A binder for this DUF1579 domain-containing protein has to cover a chemically mixed surface. Aromatic and aliphatic side chains lie across the target's strands, while the adjoining loops present prolines, a methionine and several arginines. The problem is to bury the nonpolar groups closely while leaving the polar ones with water or a suitable partner.

The target sequence is: MPLPNMSGVRDFDFLHGKWRVTHHTLKGRLVGATQWEVAEGIDIVRPAFRGWGNSGRFMRLIDGEPYEGMPIRLYNPRDARWRIYWLDTLDQRMEPPLVGGFKDGKGLFYGEDQLRGKAIKTRFTWSKITSNTARWDQSFSDDSGKNWELNSVMDFRRDNSLPDNPVFPLPA

The starting design, a helical minibinder of 65 residues, is: MSRRRRRRLIRLEEEAEESMEGQPESVREAARDFFEAILNNGFDDRDLELAAIFVAAAKRSREQQ

Nothing here is measured in a laboratory, and both the structures and the effect of each change are computed predictions.

The binder's second helix sets Phe34 against target Ile72, Leu74 and Tyr85. Its third helix sets Leu50 against target Phe49, and Phe54 against target Tyr85, Leu87 and Met94. Each step alters the best design so far, called the reference, and is compared with it.

The first step puts threonine in place of Ala37, a second-helix residue that only grazes target Leu74 and Tyr75. The modelled interface improves, and this variant becomes the reference. Thr37 rests on target Leu74 and hydrogen-bonds to target Asn76, as binder Asp33 now does too, although Phe34 gives up some contacts. Threonine probably suits this spot because it offers both a methyl group and a hydroxyl.

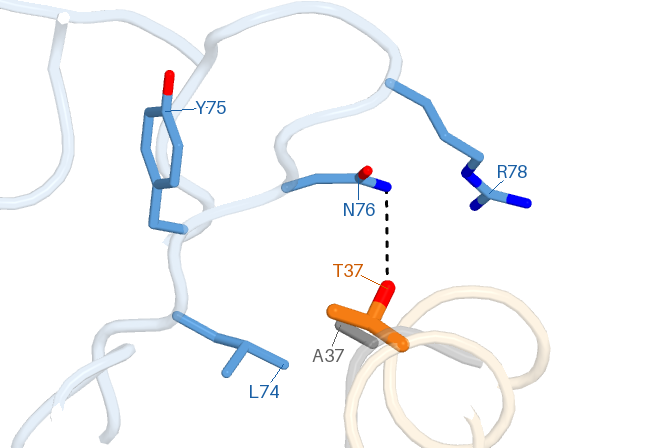
Threonine in place of Ala37 near target Leu74 and Asn76, with the old side chain gray, the new one orange and target residues blue. In every panel, a dashed line is a polar contact in that particular model; the text follows the consensus of the predictions, so the two can differ.

The next step combines glutamate in place of Asp33 with tyrosine in place of Phe54. Asp33 bonds to target Asn76 and forms a salt bridge with Arg83, while Phe54 lies on target Tyr85, Leu87 and Met94. Together they improve the modelled interface, and both are carried forward. Glu33 keeps the salt bridge and Tyr54 the same three neighbors. Binder Ala30 gains target Pro96 and Phe34 regains target Ile72, but both hydrogen bonds to Asn76 disappear. The helices may seat better overall, though neither substitution can be credited alone.

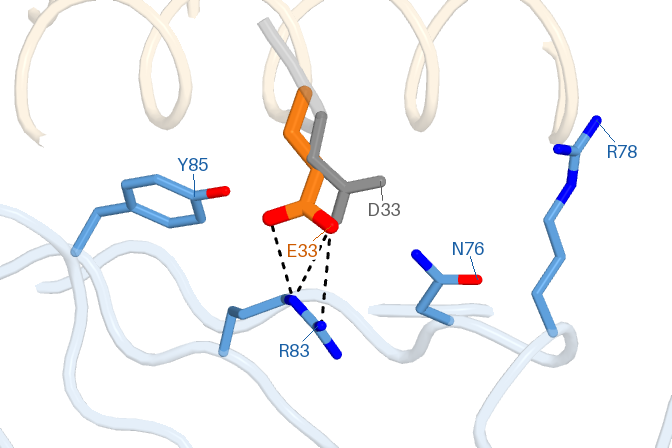
Glutamate in place of Asp33, with target Asn76, Arg78, Arg83 and Tyr85.

Leucine in place of Phe34 is then paired with phenylalanine in place of Leu50. Phe34 covers target Ile72, Leu74 and Tyr85, and Leu50 meets target Phe49 and Ser55. The modelled interface deteriorates sharply. No reliable bound arrangement emerges, so there are no new contacts to read. The exchange might leave a hollow at one site, crowd the other, or both.

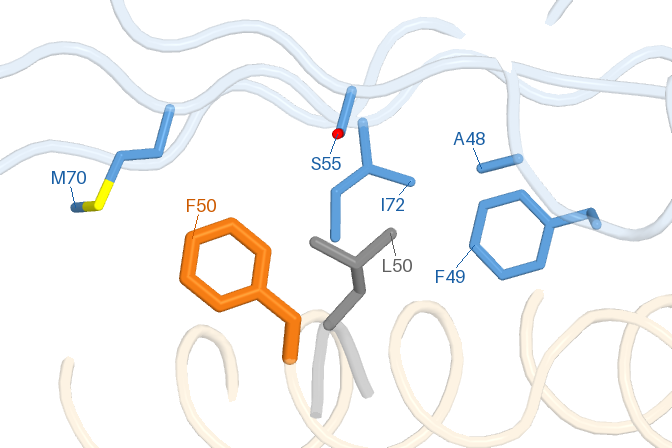
Phenylalanine in place of Leu50, overlaid on the reference pose beside target Phe49, Ser55, Met70 and Ile72.

In the binder's third helix, Ala57 sits just within reach of target Leu87, Asp91 and Met94. With leucine in its place, the modelled interface deteriorates. Leu57 presses against target Met94, and binder Ile53 reaches target Met70. These gains do not explain the result, though the larger side chain may be awkward to accommodate.

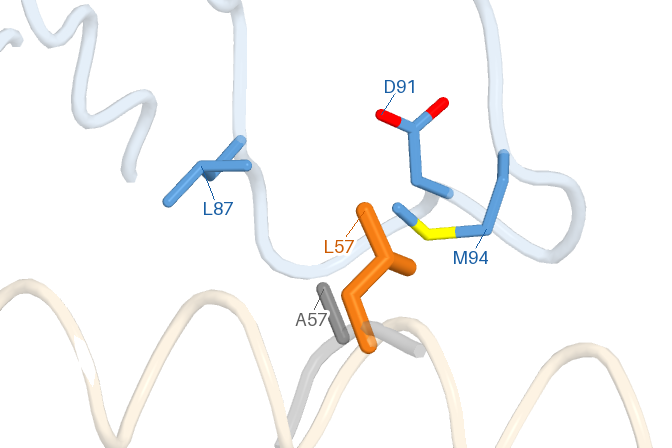
Leucine in place of Ala57, with target Leu87, Asp91 and Met94.

Aspartate in place of Gly42 alters a binder loop residue that brushes target Phe49 and Arg50. Here the modelled interface deteriorates. Asp42 does form a salt bridge with target Arg50, and binder Asn41 bonds to the backbone of target Phe49. An exposed ion pair often yields little, however, and the loop may depend on backbone angles that glycine adopts most easily.

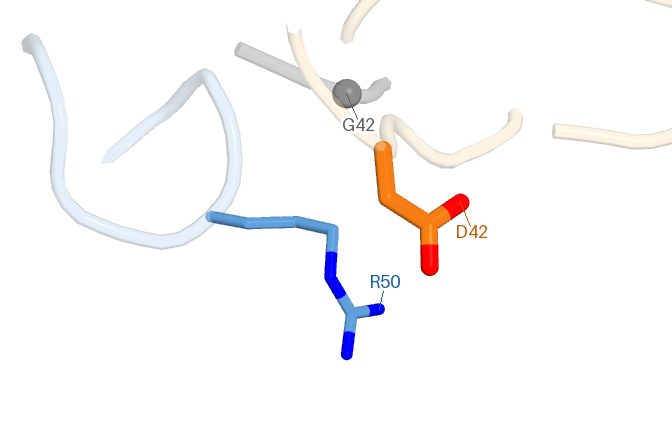
Aspartate in place of Gly42, beside target Arg50.

Another step places threonine where Ala30, in the second helix, lies against target Pro96 and Pro97. The result is a large deterioration of the modelled interface. Thr30 retains only Pro97, and binder Val27 loses target Met94 and Pro96. A plausible reading is that the branched side chain props this end of the helix away from the target loop.

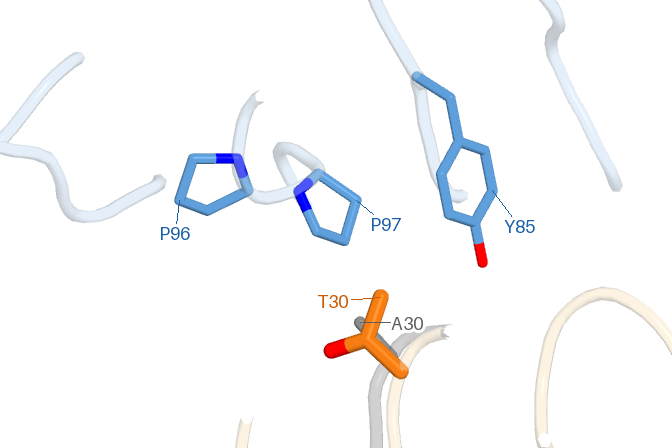
Threonine in place of Ala30, with target Tyr85, Pro96 and Pro97.

Valine in place of Thr37 exchanges a hydroxyl for a methyl group on a side chain that rests on target Leu74. The modelled interface deteriorates markedly. Val37 touches target Trp52 and Asn76 as well as Leu74, while binder Ala30 loses target Pro96. Since the two residues are similar in shape, polarity probably matters beside Asn76, even though the reference no longer shows a hydrogen bond there.

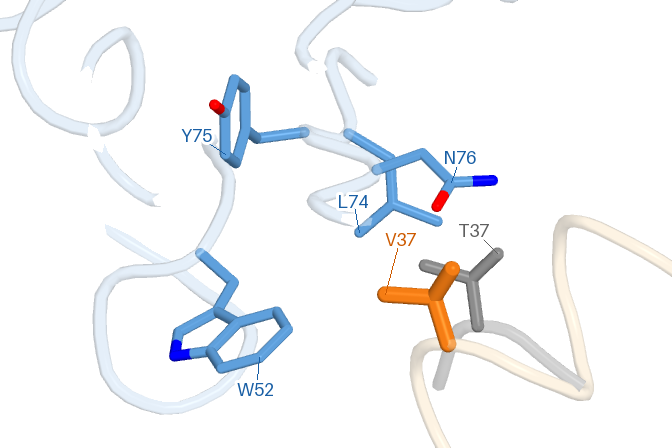
Valine in place of Thr37, with target Trp52, Leu74 and Asn76.

Methionine in place of Thr37 offers the same Leu74 contact a longer, flexible side chain. Again the modelled interface deteriorates greatly. Met37 lies on target Leu74 and Asn76, and despite gains elsewhere, binder Ala30 once more parts from target Pro96. Taken with alanine and valine, this suggests that the position favors a compact residue bearing a polar group.

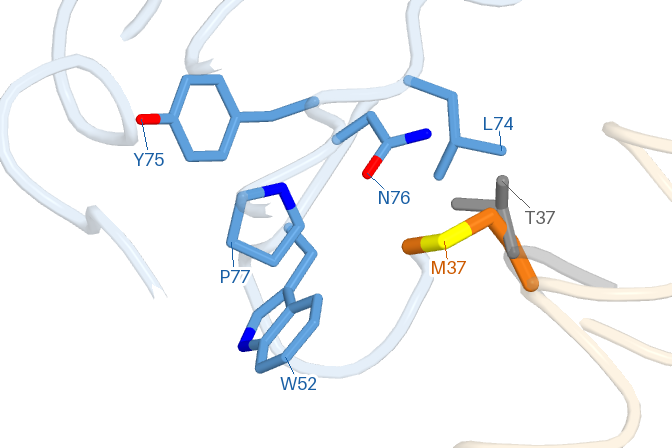
Methionine in place of Thr37, with target Trp52, Leu74, Asn76 and Pro77.

At the binder's C terminus, methionine goes in place of Gln65, which has no lasting contact with the target. The modelled interface is essentially unchanged, and the reference stands. Met65 finds no partner either, which likely accounts for the indifference. A salt bridge appears between binder Glu36 and target Arg78 without evident benefit.

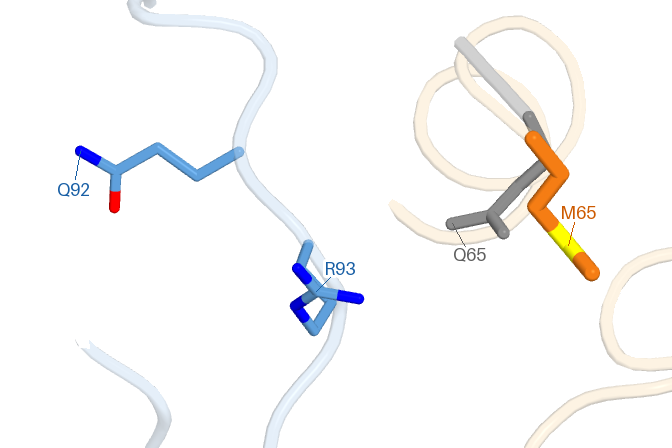
Methionine in place of Gln65, with target Gln92 and Arg93.

Serine in place of Phe43 removes a ring from the binder loop, where it lightly touches target Arg50. This time the modelled interface deteriorates. Ser43 makes fuller contact with Arg50, and polar interactions appear elsewhere, so the contacts give no clear cause. The ring may help support the binder's own fold.

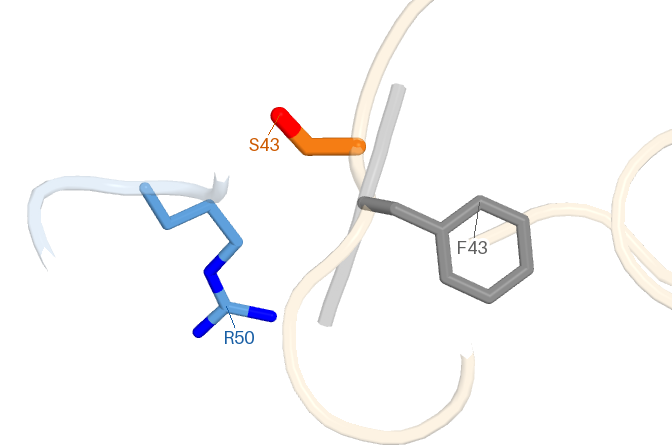
Serine in place of Phe43, beside target Arg50.

Proline in place of Ala30 revisits the contact with target Pro96 and Pro97. The modelled interface deteriorates severely. Pro30 keeps only Pro97, binder Val27 loses target Met94 and Pro96, and Tyr54 loses target Leu87. Proline can distort a helix, but the resemblance to threonine suggests that lack of room also plays a part.

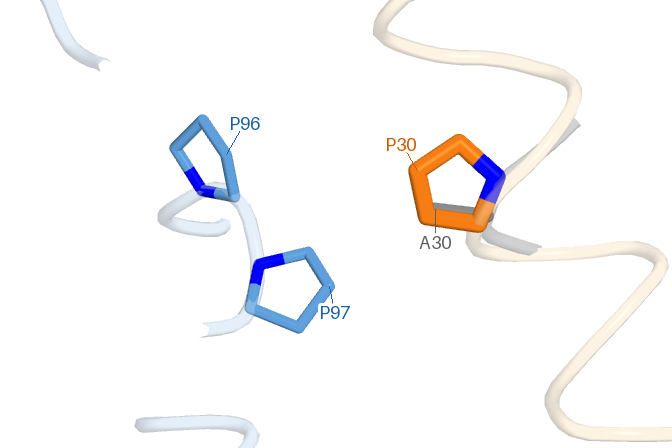
Proline in place of Ala30, with target Pro96 and Pro97.

The following step joins serine in place of Glu36 with methionine in place of Ala58. In the reference, Glu36 on the second helix has no regular target partner, and Ala58 on the third touches target Met94. The modelled interface holds about level, and neither substitution is kept. Ser36 remains free and Met58 still meets Met94. Both positions may be tolerant, or their effects may cancel.

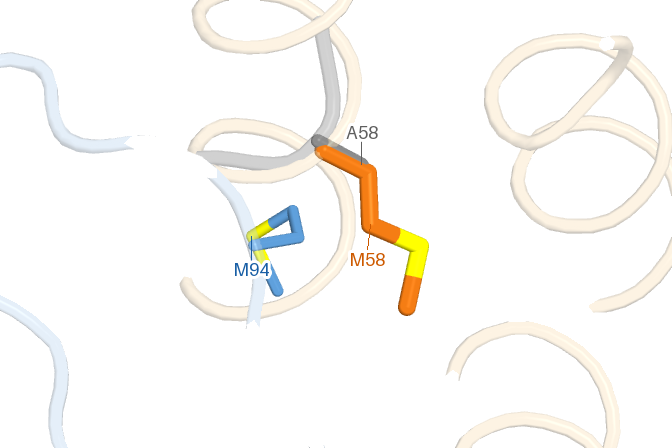
Methionine in place of Ala58, beside target Met94.

Tyrosine in place of Ile53 enlarges a third-helix residue that skims target Met70 and Leu87. Little changes in the quality of the modelled interface, so isoleucine stays. Tyr53 settles against both target residues, but the added contact perhaps only repays the cost of positioning a large ring.

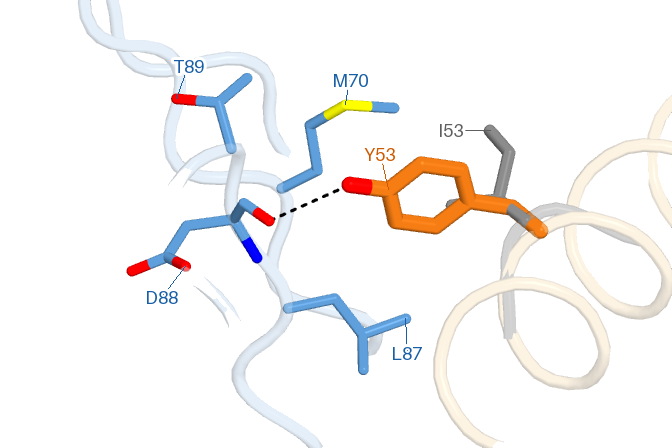
Tyrosine in place of Ile53, with target Met70 and Leu87.

Farther along that helix, alanine in place of Arg60 accompanies glycine in place of Ser61. Arg60 lies at the fringe of target Asp88 and Asp91, and Ser61 rests on target Arg93. The modelled interface deteriorates steeply. Ala60 merely grazes target Thr89, Gly61 does the same with Gln92 and Arg93, and binder Ala30 and Ala58 lose target Pro96 and Met94, respectively. Removing a positive charge near two aspartates could be responsible, as could loosening the helix with glycine.

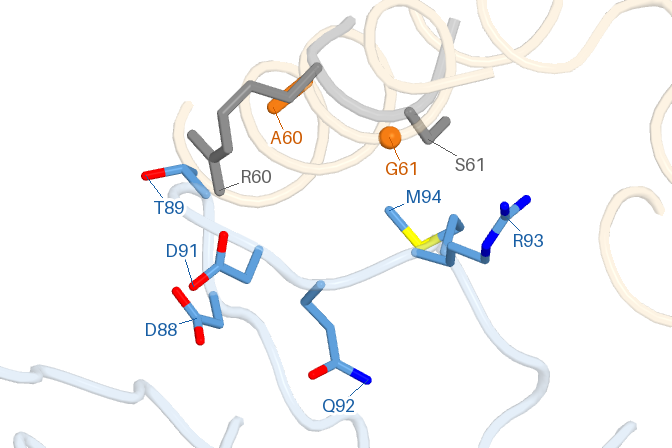
Alanine in place of Arg60 and glycine in place of Ser61, with target Asp88, Asp91, Gln92 and Arg93.

Histidine in place of Leu50 brings a polar ring to the binder's contact with target Phe49 and Ser55. A large deterioration of the modelled interface follows. His50 keeps both neighbors, adds target Met70 and Ile72, and hydrogen-bonds to Ser55. That bond probably fails to repay the removal of water from histidine in such nonpolar surroundings, and a rigid ring may also fit poorly.

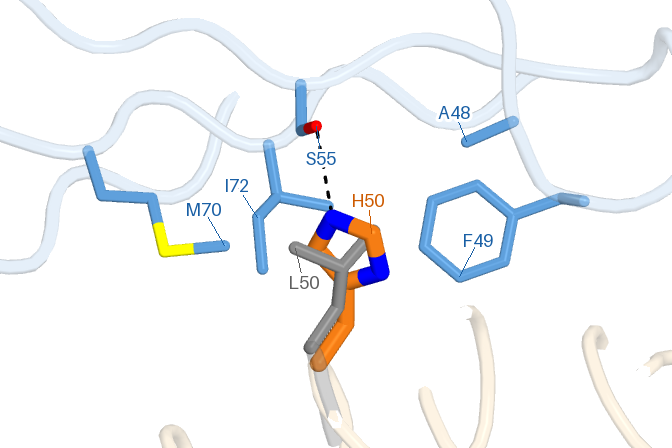
Histidine in place of Leu50, with target Phe49, Ser55, Met70 and Ile72.

Valine in place of Ala30 sets a branched hydrocarbon where alanine meets target Pro96 and Pro97. The modelled interface deteriorates strongly. Val30 holds only Pro97, and binder Val27 again loses target Met94 and Pro96. Threonine, proline and valine share this pattern, which points to size as the likely limit.

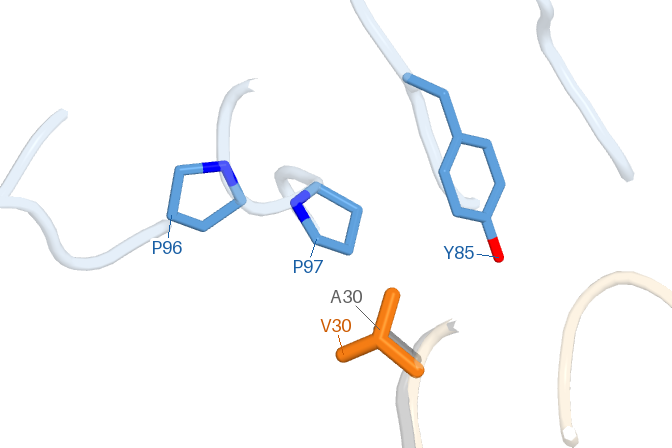
Valine in place of Ala30, with target Tyr85, Pro96 and Pro97.

Valine in place of Asn41 changes the end of the second helix, where the amide side chain lies against target Trp52. The modelled interface improves, and the substitution is kept. Val41 touches both Trp52 and target Pro77. Binder Glu36 pairs with target Arg78, while Glu33 lies less closely on target Arg83 but preserves its salt bridge. A small hydrocarbon probably matches the tryptophan and proline rings better than an amide does.

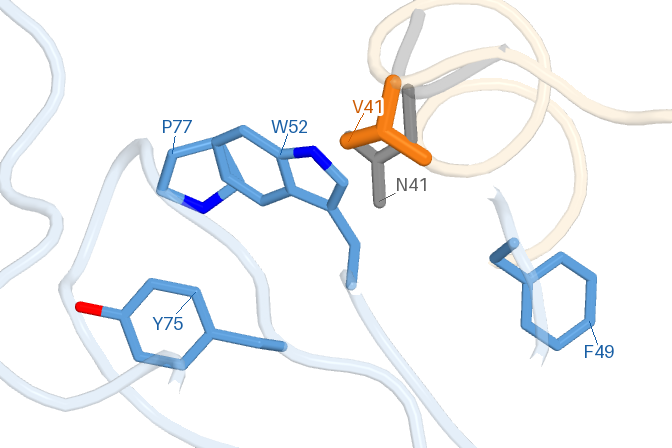
Valine in place of Asn41, with target Phe49, Trp52, Tyr75 and Pro77.

This design is the best overall. It carries Glu33, Thr37, Val41 and Tyr54, and its modelled interface is confidently predicted and greatly improved over the start.

Its sequence is: MSRRRRRRLIRLEEEAEESMEGQPESVREAAREFFETILNVGFDDRDLELAAIYVAAAKRSREQQ

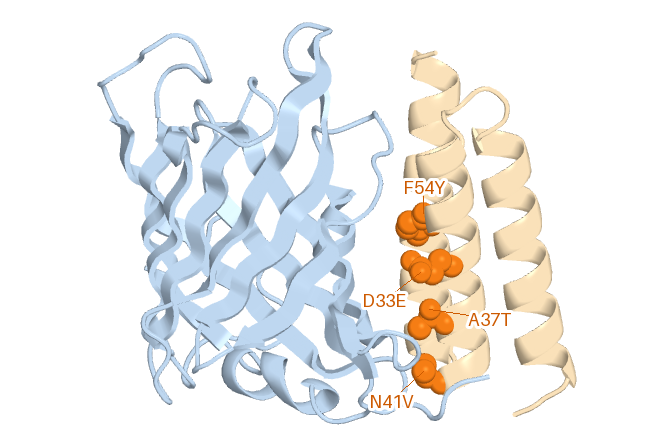
The whole final complex, with the target pale blue, the binder pale orange and the side chains that differ from the start as orange spheres.

Against this target, the predictions favor a closely fitted nonpolar center. Binder Phe34 covers target Ile72, Leu74 and Tyr85, an aromatic residue at binder position 54 covers target Tyr85, Leu87 and Met94, and binder Ile38 and Leu50 meet target Phe49. Binder position 30 does best with alanine, which lets it and Val27 lie against the target's proline-bearing loop. Position 37 prefers compact, polar threonine, and position 41 prefers valine to asparagine.

Around that center, the favored design pairs Glu33 and Glu36 with target Arg83 and Arg78, and bonds Asp47 to the backbone of target Phe49, although no step tests these alone. It also retains Gly42, Phe43, Ala57 and the pair Arg60 and Ser61. The predictions disfavor added bulk at binder positions 30 and 57, valine or methionine at 37, histidine at 50, and exchanging the residues at 34 and 50. Extra contacts are no guarantee of stronger predicted binding at this site, where the size and polarity of each side chain appear to count for more.